# An antibody interface on a barstar-like protein

The antibody covered a surface of helices, strands and loops, part hydrophobic and part charged, on a barstar (barnase inhibitor) domain-containing protein from Planctomycetia. All structures and effects here came from computational prediction, and real binding may differ.

Target sequence: MGVAVFIVAEPSDRHFDLDVSGKALARSRLDSRKPGNGLRALDEFFSTSPDEAAAAYSDFLDEAPPPEGGFPPERWFAAADGLATVRALLAYLAANPTDTRNTQAVLDDLHDFERILTALDAAGVRWHLDIDY

Starting antibody Fv: VH: EVQLLESGGDLIQPGGSLRLSCAASGVTISNYHMSWVRQAPGKGLEWVSIIYTSGDTDYADSVKGRFTISRDNSKNTLYLQMHSLRAEDTAVYYCARNLGKGGMDVWGKGTTVTVSS VL: DIVMTQSPSFLSASVGDRVTITCRASQGIEFARAWYQQKPGKAPKLLIQAFGFLASGVPSRFSGSGSGTEFTLTISSLQPEDFATYYCQQRHLIVITFGQGTKVEIK

Folding the sequences together gives this model.
Amino acid sequence: MGVAVFIVAEPSDRHFDLDVSGKALARSRLDSRKPGNGLRALDEFFSTSPDEAAAAYSDFLDEAPPPEGGFPPERWFAAADGLATVRALLAYLAANPTDTRNTQAVLDDLHDFERILTALDAAGVRWHLDIDY
Amino acid sequence: EVQLLESGGDLIQPGGSLRLSCAASGVTISNYHMSWVRQAPGKGLEWVSIIYTSGDTDYADSVKGRFTISRDNSKNTLYLQMHSLRAEDTAVYYCARNLGKGGMDVWGKGTTVTVSS
Amino acid sequence: DIVMTQSPSFLSASVGDRVTITCRASQGIEFARAWYQQKPGKAPKLLIQAFGFLASGVPSRFSGSGSGTEFTLTISSLQPEDFATYYCQQRHLIVITFGQGTKVEIK
Repeated sequence: MGVAVFIVAEPSDRHFDLDVSGKALARSRLDSRKPGNGLRALDEFFSTSPDEAAAAYSDFLDEAPPPEGGFPPERWFAAADGLATVRALLAYLAANPTDTRNTQAVLDDLHDFERILTALDAAGVRWHLDIDY
Repeated sequence: EVQLLESGGDLIQPGGSLRLSCAASGVTISNYHMSWVRQAPGKGLEWVSIIYTSGDTDYADSVKGRFTISRDNSKNTLYLQMHSLRAEDTAVYYCARNLGKGGMDVWGKGTTVTVSS
Repeated sequence: DIVMTQSPSFLSASVGDRVTITCRASQGIEFARAWYQQKPGKAPKLLIQAFGFLASGVPSRFSGSGSGTEFTLTISSLQPEDFATYYCQQRHLIVITFGQGTKVEIK
């Protein structure tokens, strides 16, 4: 259990196996590392799902009304953009295998993300990153 | 009414050890993520450690390897075991209940740790 | 590393004034934001979480807003009991970071 990052796919009529969680990746500090060449850092792909926004409101009940304008809209990103970042991080760790404490576990998480984002890209399905605590 | 009460703060020499306790009432602490936060005299707030509902733990870099967060569910009590104490660990220590992805909605009154020769 | 910059560090205002405190993070995750009030000798008190949700018992003159890397706390009409230090907070995965604080003094 504990902190994990995971992939959310934009709703479609396709089914994807997204049951992978990046526990080692979440603790690696690689999520905020900018990969260079104008690529986003992995943490720039985060978004809030409508269910999480609604749950945050219900967990925090008081007499005050909800935020004006409702909850922020969910943001969706091209899978290819995420894939570029994941591949850059894989290349970084191949060149710098001692920069994280649990490097093999981090590589396993990044390879899982690469596999999932490759499938989403091939299907033209957008994605975002999320956190489970 | 949820209440948290810290105890165990003391004056101690550098290199010493100390265990802080946080007794909870009106809440079952195993149902929530729980944190320790400290505040040095005249300074801002600094997060120290969290224990998740799962029992997993995380620490700030400044205390990792020296501090251990734990809980005793039968006593509804949170602990912070501190070893190798340094002058920069001097602070008021608060325990707090974390909400999910967000803030700390219940805080104790704090207990003071002073590390001085 | 996440850097939290809170401005202003000090603020002197009159009862009834509108007060705005700003926090800028080097990076951020929207749900992981909060604002706290701390009075001298007391523990911090949660004011606002997430999308501007007020904590239980917090007066409606307090509001929060912002997105991306910048977020604000506003007190629409400052009251004498609002003399305090205010802290922003962000969580980036496992790391929780507080701003350095804004001390609000009532003239």

Numbering is sequential along each chain. Antibody residues are labelled HC (heavy chain) or LC (light chain), and unlabelled residues belong to the target. Each variant was compared with its parent, the best design up to that point.

## Where CDR-H3 and CDR-L2 met the target

HC Lys101Ser replaced a CDR-H3 lysine that formed salt bridges with Glu52 and Asp130, hydrogen-bonded to the Ile131 backbone and lay against Ile131 and Tyr133. The substitution was predicted to weaken binding. Serine touched only Ala56, and probably lacked both the reach and the charge to engage the acidic pair.

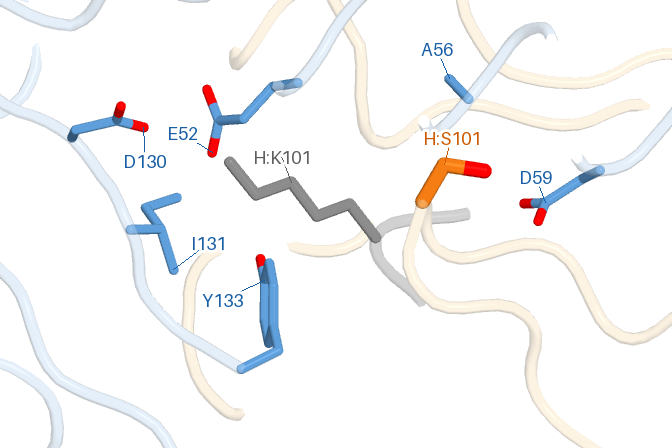
HC Lys101Ser near target Glu52, Ala56, Asp130, Ile131 and Tyr133, with the old side chain gray, the new one orange and target residues blue. These views use one predicted model apiece and draw its polar contacts as dashes; a bond that most other predictions lack is treated as absent in the text.

In CDR-L2, LC Phe53Trp enlarged a ring that rested on Tyr57, Pro67 and Phe71. The modelled interaction got stronger, and this variant became the parent. Tryptophan kept Tyr57 and Phe71 and traded Pro67 for Ala56 and Phe60, suggesting that its broader ring covered this aromatic patch better.

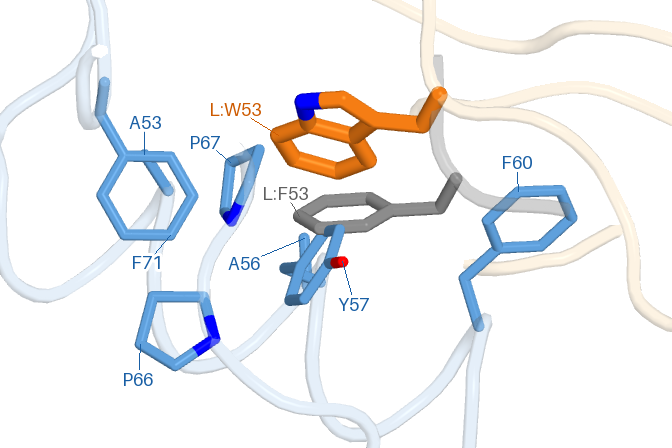
LC Phe53Trp with target Ala56, Tyr57, Phe60, Pro67 and Phe71.

## The CDR-L1 edge and the hydrophobic flank

LC Gln27Asp altered a CDR-L1 residue that hydrogen-bonded to the Ser32 backbone and touched Ser32 and Asp43. Predicted binding was essentially unchanged, and the parent was kept. Aspartate sat against the like-charged Glu44, while HC Asp56 exchanged its Gly2 contacts for a salt bridge with Arg27. The glutamine's hydrogen bond was apparently dispensable.

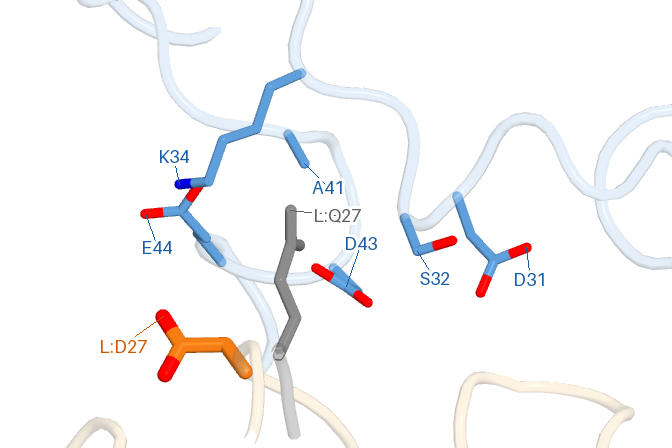
LC Gln27Asp near target Ser32, Asp43 and Glu44.

HC Leu99Ile moved the branch point of a CDR-H3 side chain that leaned on Phe60. The predicted effect was negative. Isoleucine still touched Phe60, so the contacts did not explain the loss, although branching nearer the backbone may have suited the loop less well.

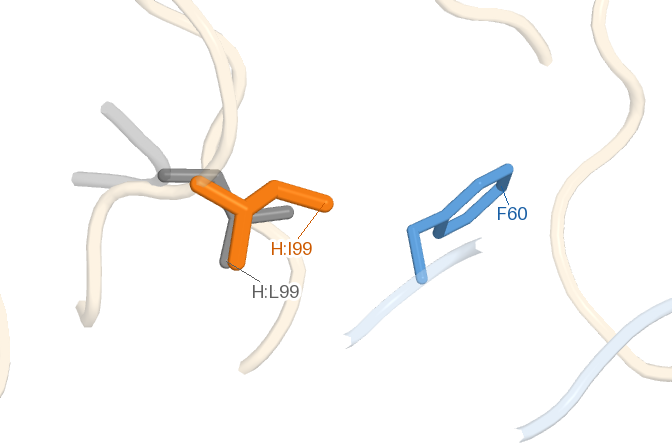
HC Leu99Ile beside target Phe60.

LC Phe31Tyr added a hydroxyl to a CDR-L1 ring that lay against Thr48, Ala53 and Ala56. Binding weakened in the model. Tyrosine left those residues to hydrogen-bond with Asp130 and touch Ile131, and the new polar bond probably did not repay the lost packing.

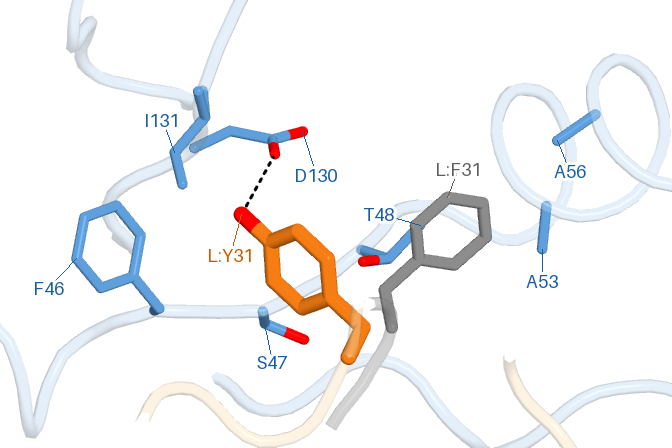
LC Phe31Tyr with target Thr48, Ala53, Ala56, Asp130 and Ile131.

Back in CDR-L2, LC Phe51Leu removed a ring that contacted Pro72. This was predicted to weaken binding. Leucine still reached Pro72, but HC His33 and HC Tyr52 lost Tyr133, and HC Lys101 lost its hydrogen bond to Ile131. The ring may have helped to seat the antibody as a whole.

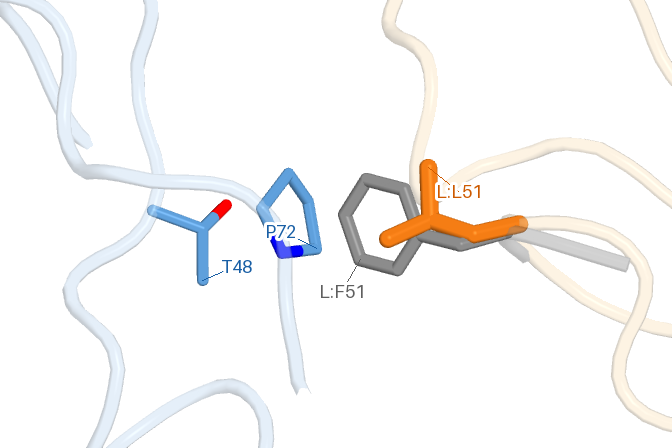
LC Phe51Leu near target Thr48 and Pro72.

## The pocket beside Tyr133

LC Leu93Asp put a charge on a CDR-L3 residue that nestled among Val5, Ala26, Asp31, Phe46 and Ile131, with its backbone hydrogen-bonded to Tyr133. The predicted effect was strongly negative. No reliable placement of the antibody emerged, so new contacts could not be read. Burying a carboxylate in a mostly hydrophobic pocket, next to Asp31, was the likely cost.

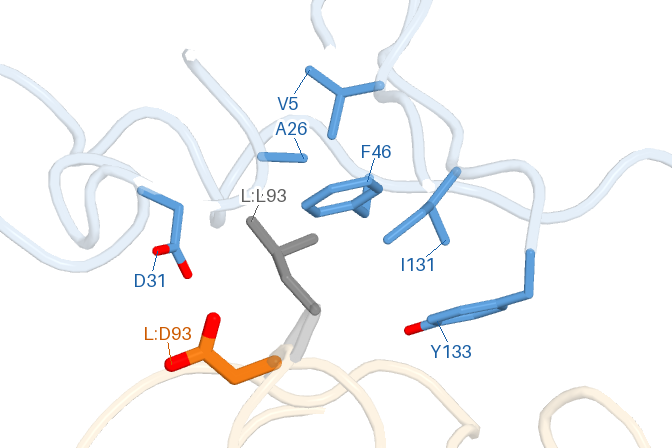
LC Leu93Asp, laid onto the parent's pose, among target Val5, Ala26, Asp31, Phe46, Ile131 and Tyr133.

LC Leu93Ser offered the same pocket a small, neutral, polar side chain. The modelled interaction became much weaker. The antibody shifted on the target, serine only grazed Asp43 and Tyr133, and HC Lys101 lost its hydrogen bond to Ile131. Avoiding charge was therefore not enough, and the pocket seemed to need a nonpolar occupant.

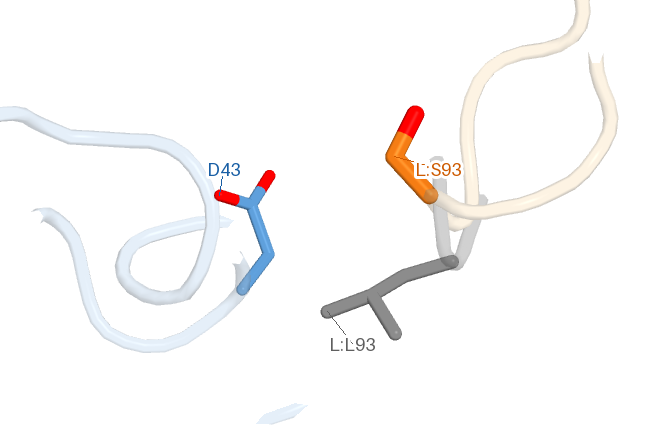
LC Leu93Ser near target Asp43, with the parent laid onto the variant's pose.

In CDR-H2, HC Tyr52Val shortened a side chain that spanned Val3 and Tyr133. Predicted binding fell sharply. Valine hardly reached either residue, and HC Asp58 lost its salt bridge with Arg27, suggesting that the ring had filled a gap and steadied its neighbours.

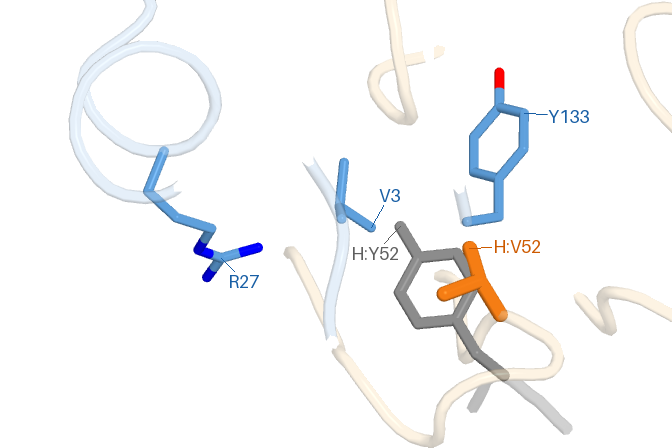
HC Tyr52Val with target Val3, Arg27 and Tyr133.

LC Arg91Ile replaced a CDR-L3 arginine that both lay against Tyr133 and hydrogen-bonded to it. This variant was predicted to weaken binding greatly. Isoleucine kept the contact without the bond, and HC Lys101 lost its hold on Ile131. Nonpolar contact alone appeared insufficient here.

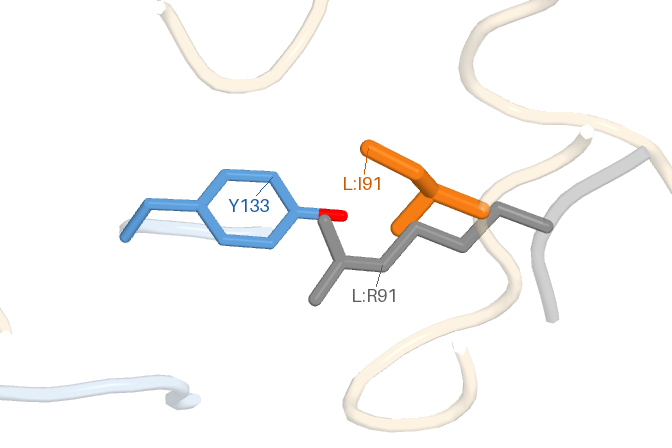
LC Arg91Ile beside target Tyr133.

HC Tyr52Ile returned to the ring between Val3 and Tyr133 with a side chain somewhat larger than valine. The predicted effect was again strongly negative. Isoleucine made only glancing contact with them, and HC Lys101 came away from Ile131. Both branched replacements probably lacked the reach and flat face of tyrosine.

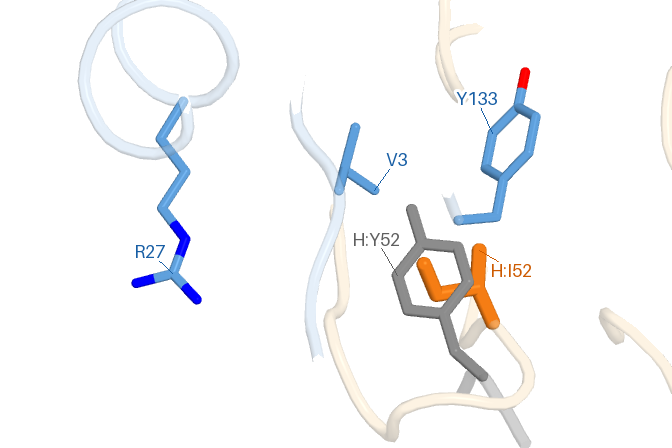
HC Tyr52Ile with target Val3, Arg27 and Tyr133.

## The rim and the CDR-L3 pocket

LC Gln27Leu made the residue beside Ser32 and Asp43 nonpolar, removing its hydrogen bond to the Ser32 backbone. The substitution was predicted to strengthen binding and was carried forward with LC Trp53. Leucine lay against Glu44 and LC Val95 gained Arg29, although HC Asp56 lost Gly2. Since aspartate had also reached Glu44 without benefit, leucine may have gained by making that contact free of charge repulsion.

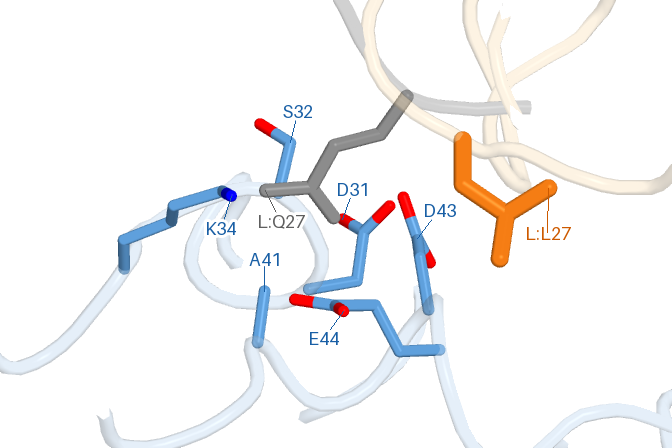
LC Gln27Leu near target Ser32, Asp43 and Glu44.

HC Ser54Asp added a charge to a CDR-H2 residue that only brushed Met1 and Gly2. The modelled interaction got weaker. Aspartate touched Met1, hydrogen-bonded to the Gly2 backbone and formed a salt bridge with Lys23, but HC Tyr52 lost Tyr133 and HC Lys101 no longer lay against Ile131. The gains at the rim seemed to come at the centre's expense.

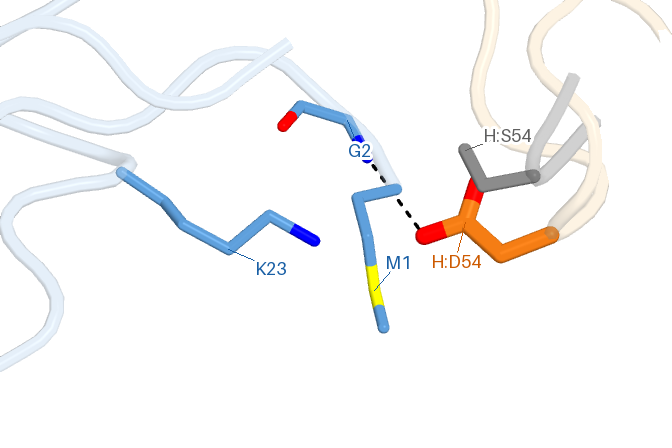
HC Ser54Asp with target Met1, Gly2 and Lys23.

LC Leu93Val trimmed the side chain held among Val5, Ala26, Asp31, Phe46 and Ile131. The predicted effect was positive, and the substitution was kept. Valine retained all these neighbours and the backbone hydrogen bond to Tyr133, and its backbone also bonded to Asp31. Further backbone hydrogen bonds linked HC Tyr59 to Arg29 and LC Asp1 to Ser32. Unlike aspartate or serine, valine kept the pocket's occupant nonpolar, and its compactness may have let the antibody settle closer.

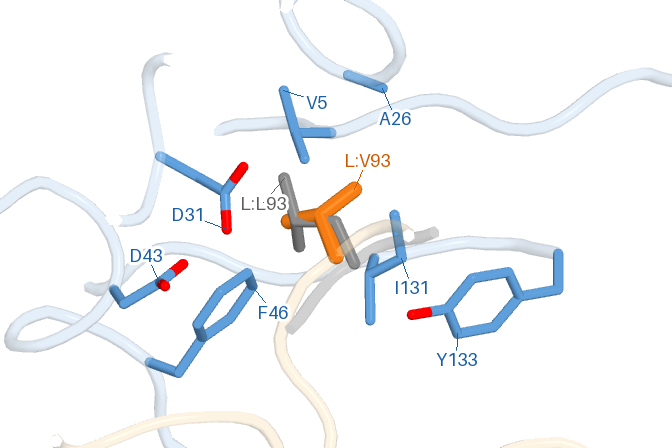
LC Leu93Val among target Val5, Ala26, Asp31, Phe46, Ile131 and Tyr133.

## The assembled interface

The best design combined LC Phe53Trp, LC Gln27Leu and LC Leu93Val with an unchanged heavy chain. Its interface was modelled with confidence, and it was predicted to bind far more strongly than the starting antibody.

Final antibody Fv: VH: EVQLLESGGDLIQPGGSLRLSCAASGVTISNYHMSWVRQAPGKGLEWVSIIYTSGDTDYADSVKGRFTISRDNSKNTLYLQMHSLRAEDTAVYYCARNLGKGGMDVWGKGTTVTVSS VL: DIVMTQSPSFLSASVGDRVTITCRASLGIEFARAWYQQKPGKAPKLLIQAFGWLASGVPSRFSGSGSGTEFTLTISSLQPEDFATYYCQQRHVIVITFGQGTKVEIK

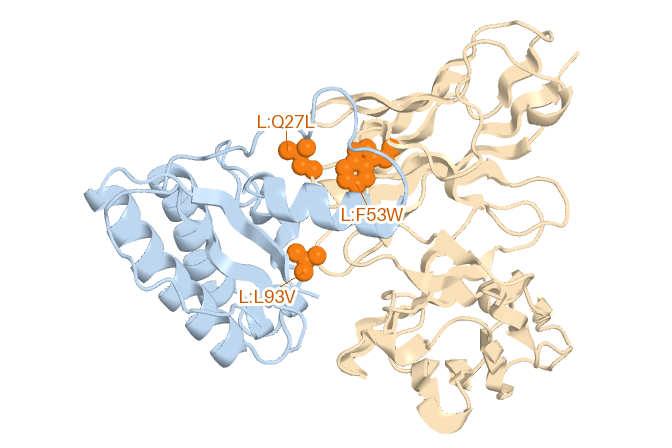
The final complex, with the target pale blue, the antibody pale orange and the side chains that differ from the start as orange spheres.

## What the target wants

At the centre, the predictions favored a compact hydrophobic residue at LC 93, with valine ahead of leucine in the pocket lined by Val5, Ala26, Phe46 and Ile131. Around Tyr133 they favored an aromatic ring at HC 52, a hydrogen-bonding arginine at LC 91 and a lysine at HC 101 that reached Glu52 and Asp130.

On the hydrophobic flank they favored a broad tryptophan at LC 53 against Tyr57, Phe60 and Phe71, phenylalanines at LC 31 and LC 51, and leucine at HC 99. At the rim they preferred a nonpolar leucine at LC 27 and a small, neutral serine at HC 54.

The choices to avoid, by these predictions, were polar or charged side chains at LC 93, short branched ones at HC 52 or LC 91, and new polar bonds that displaced existing packing.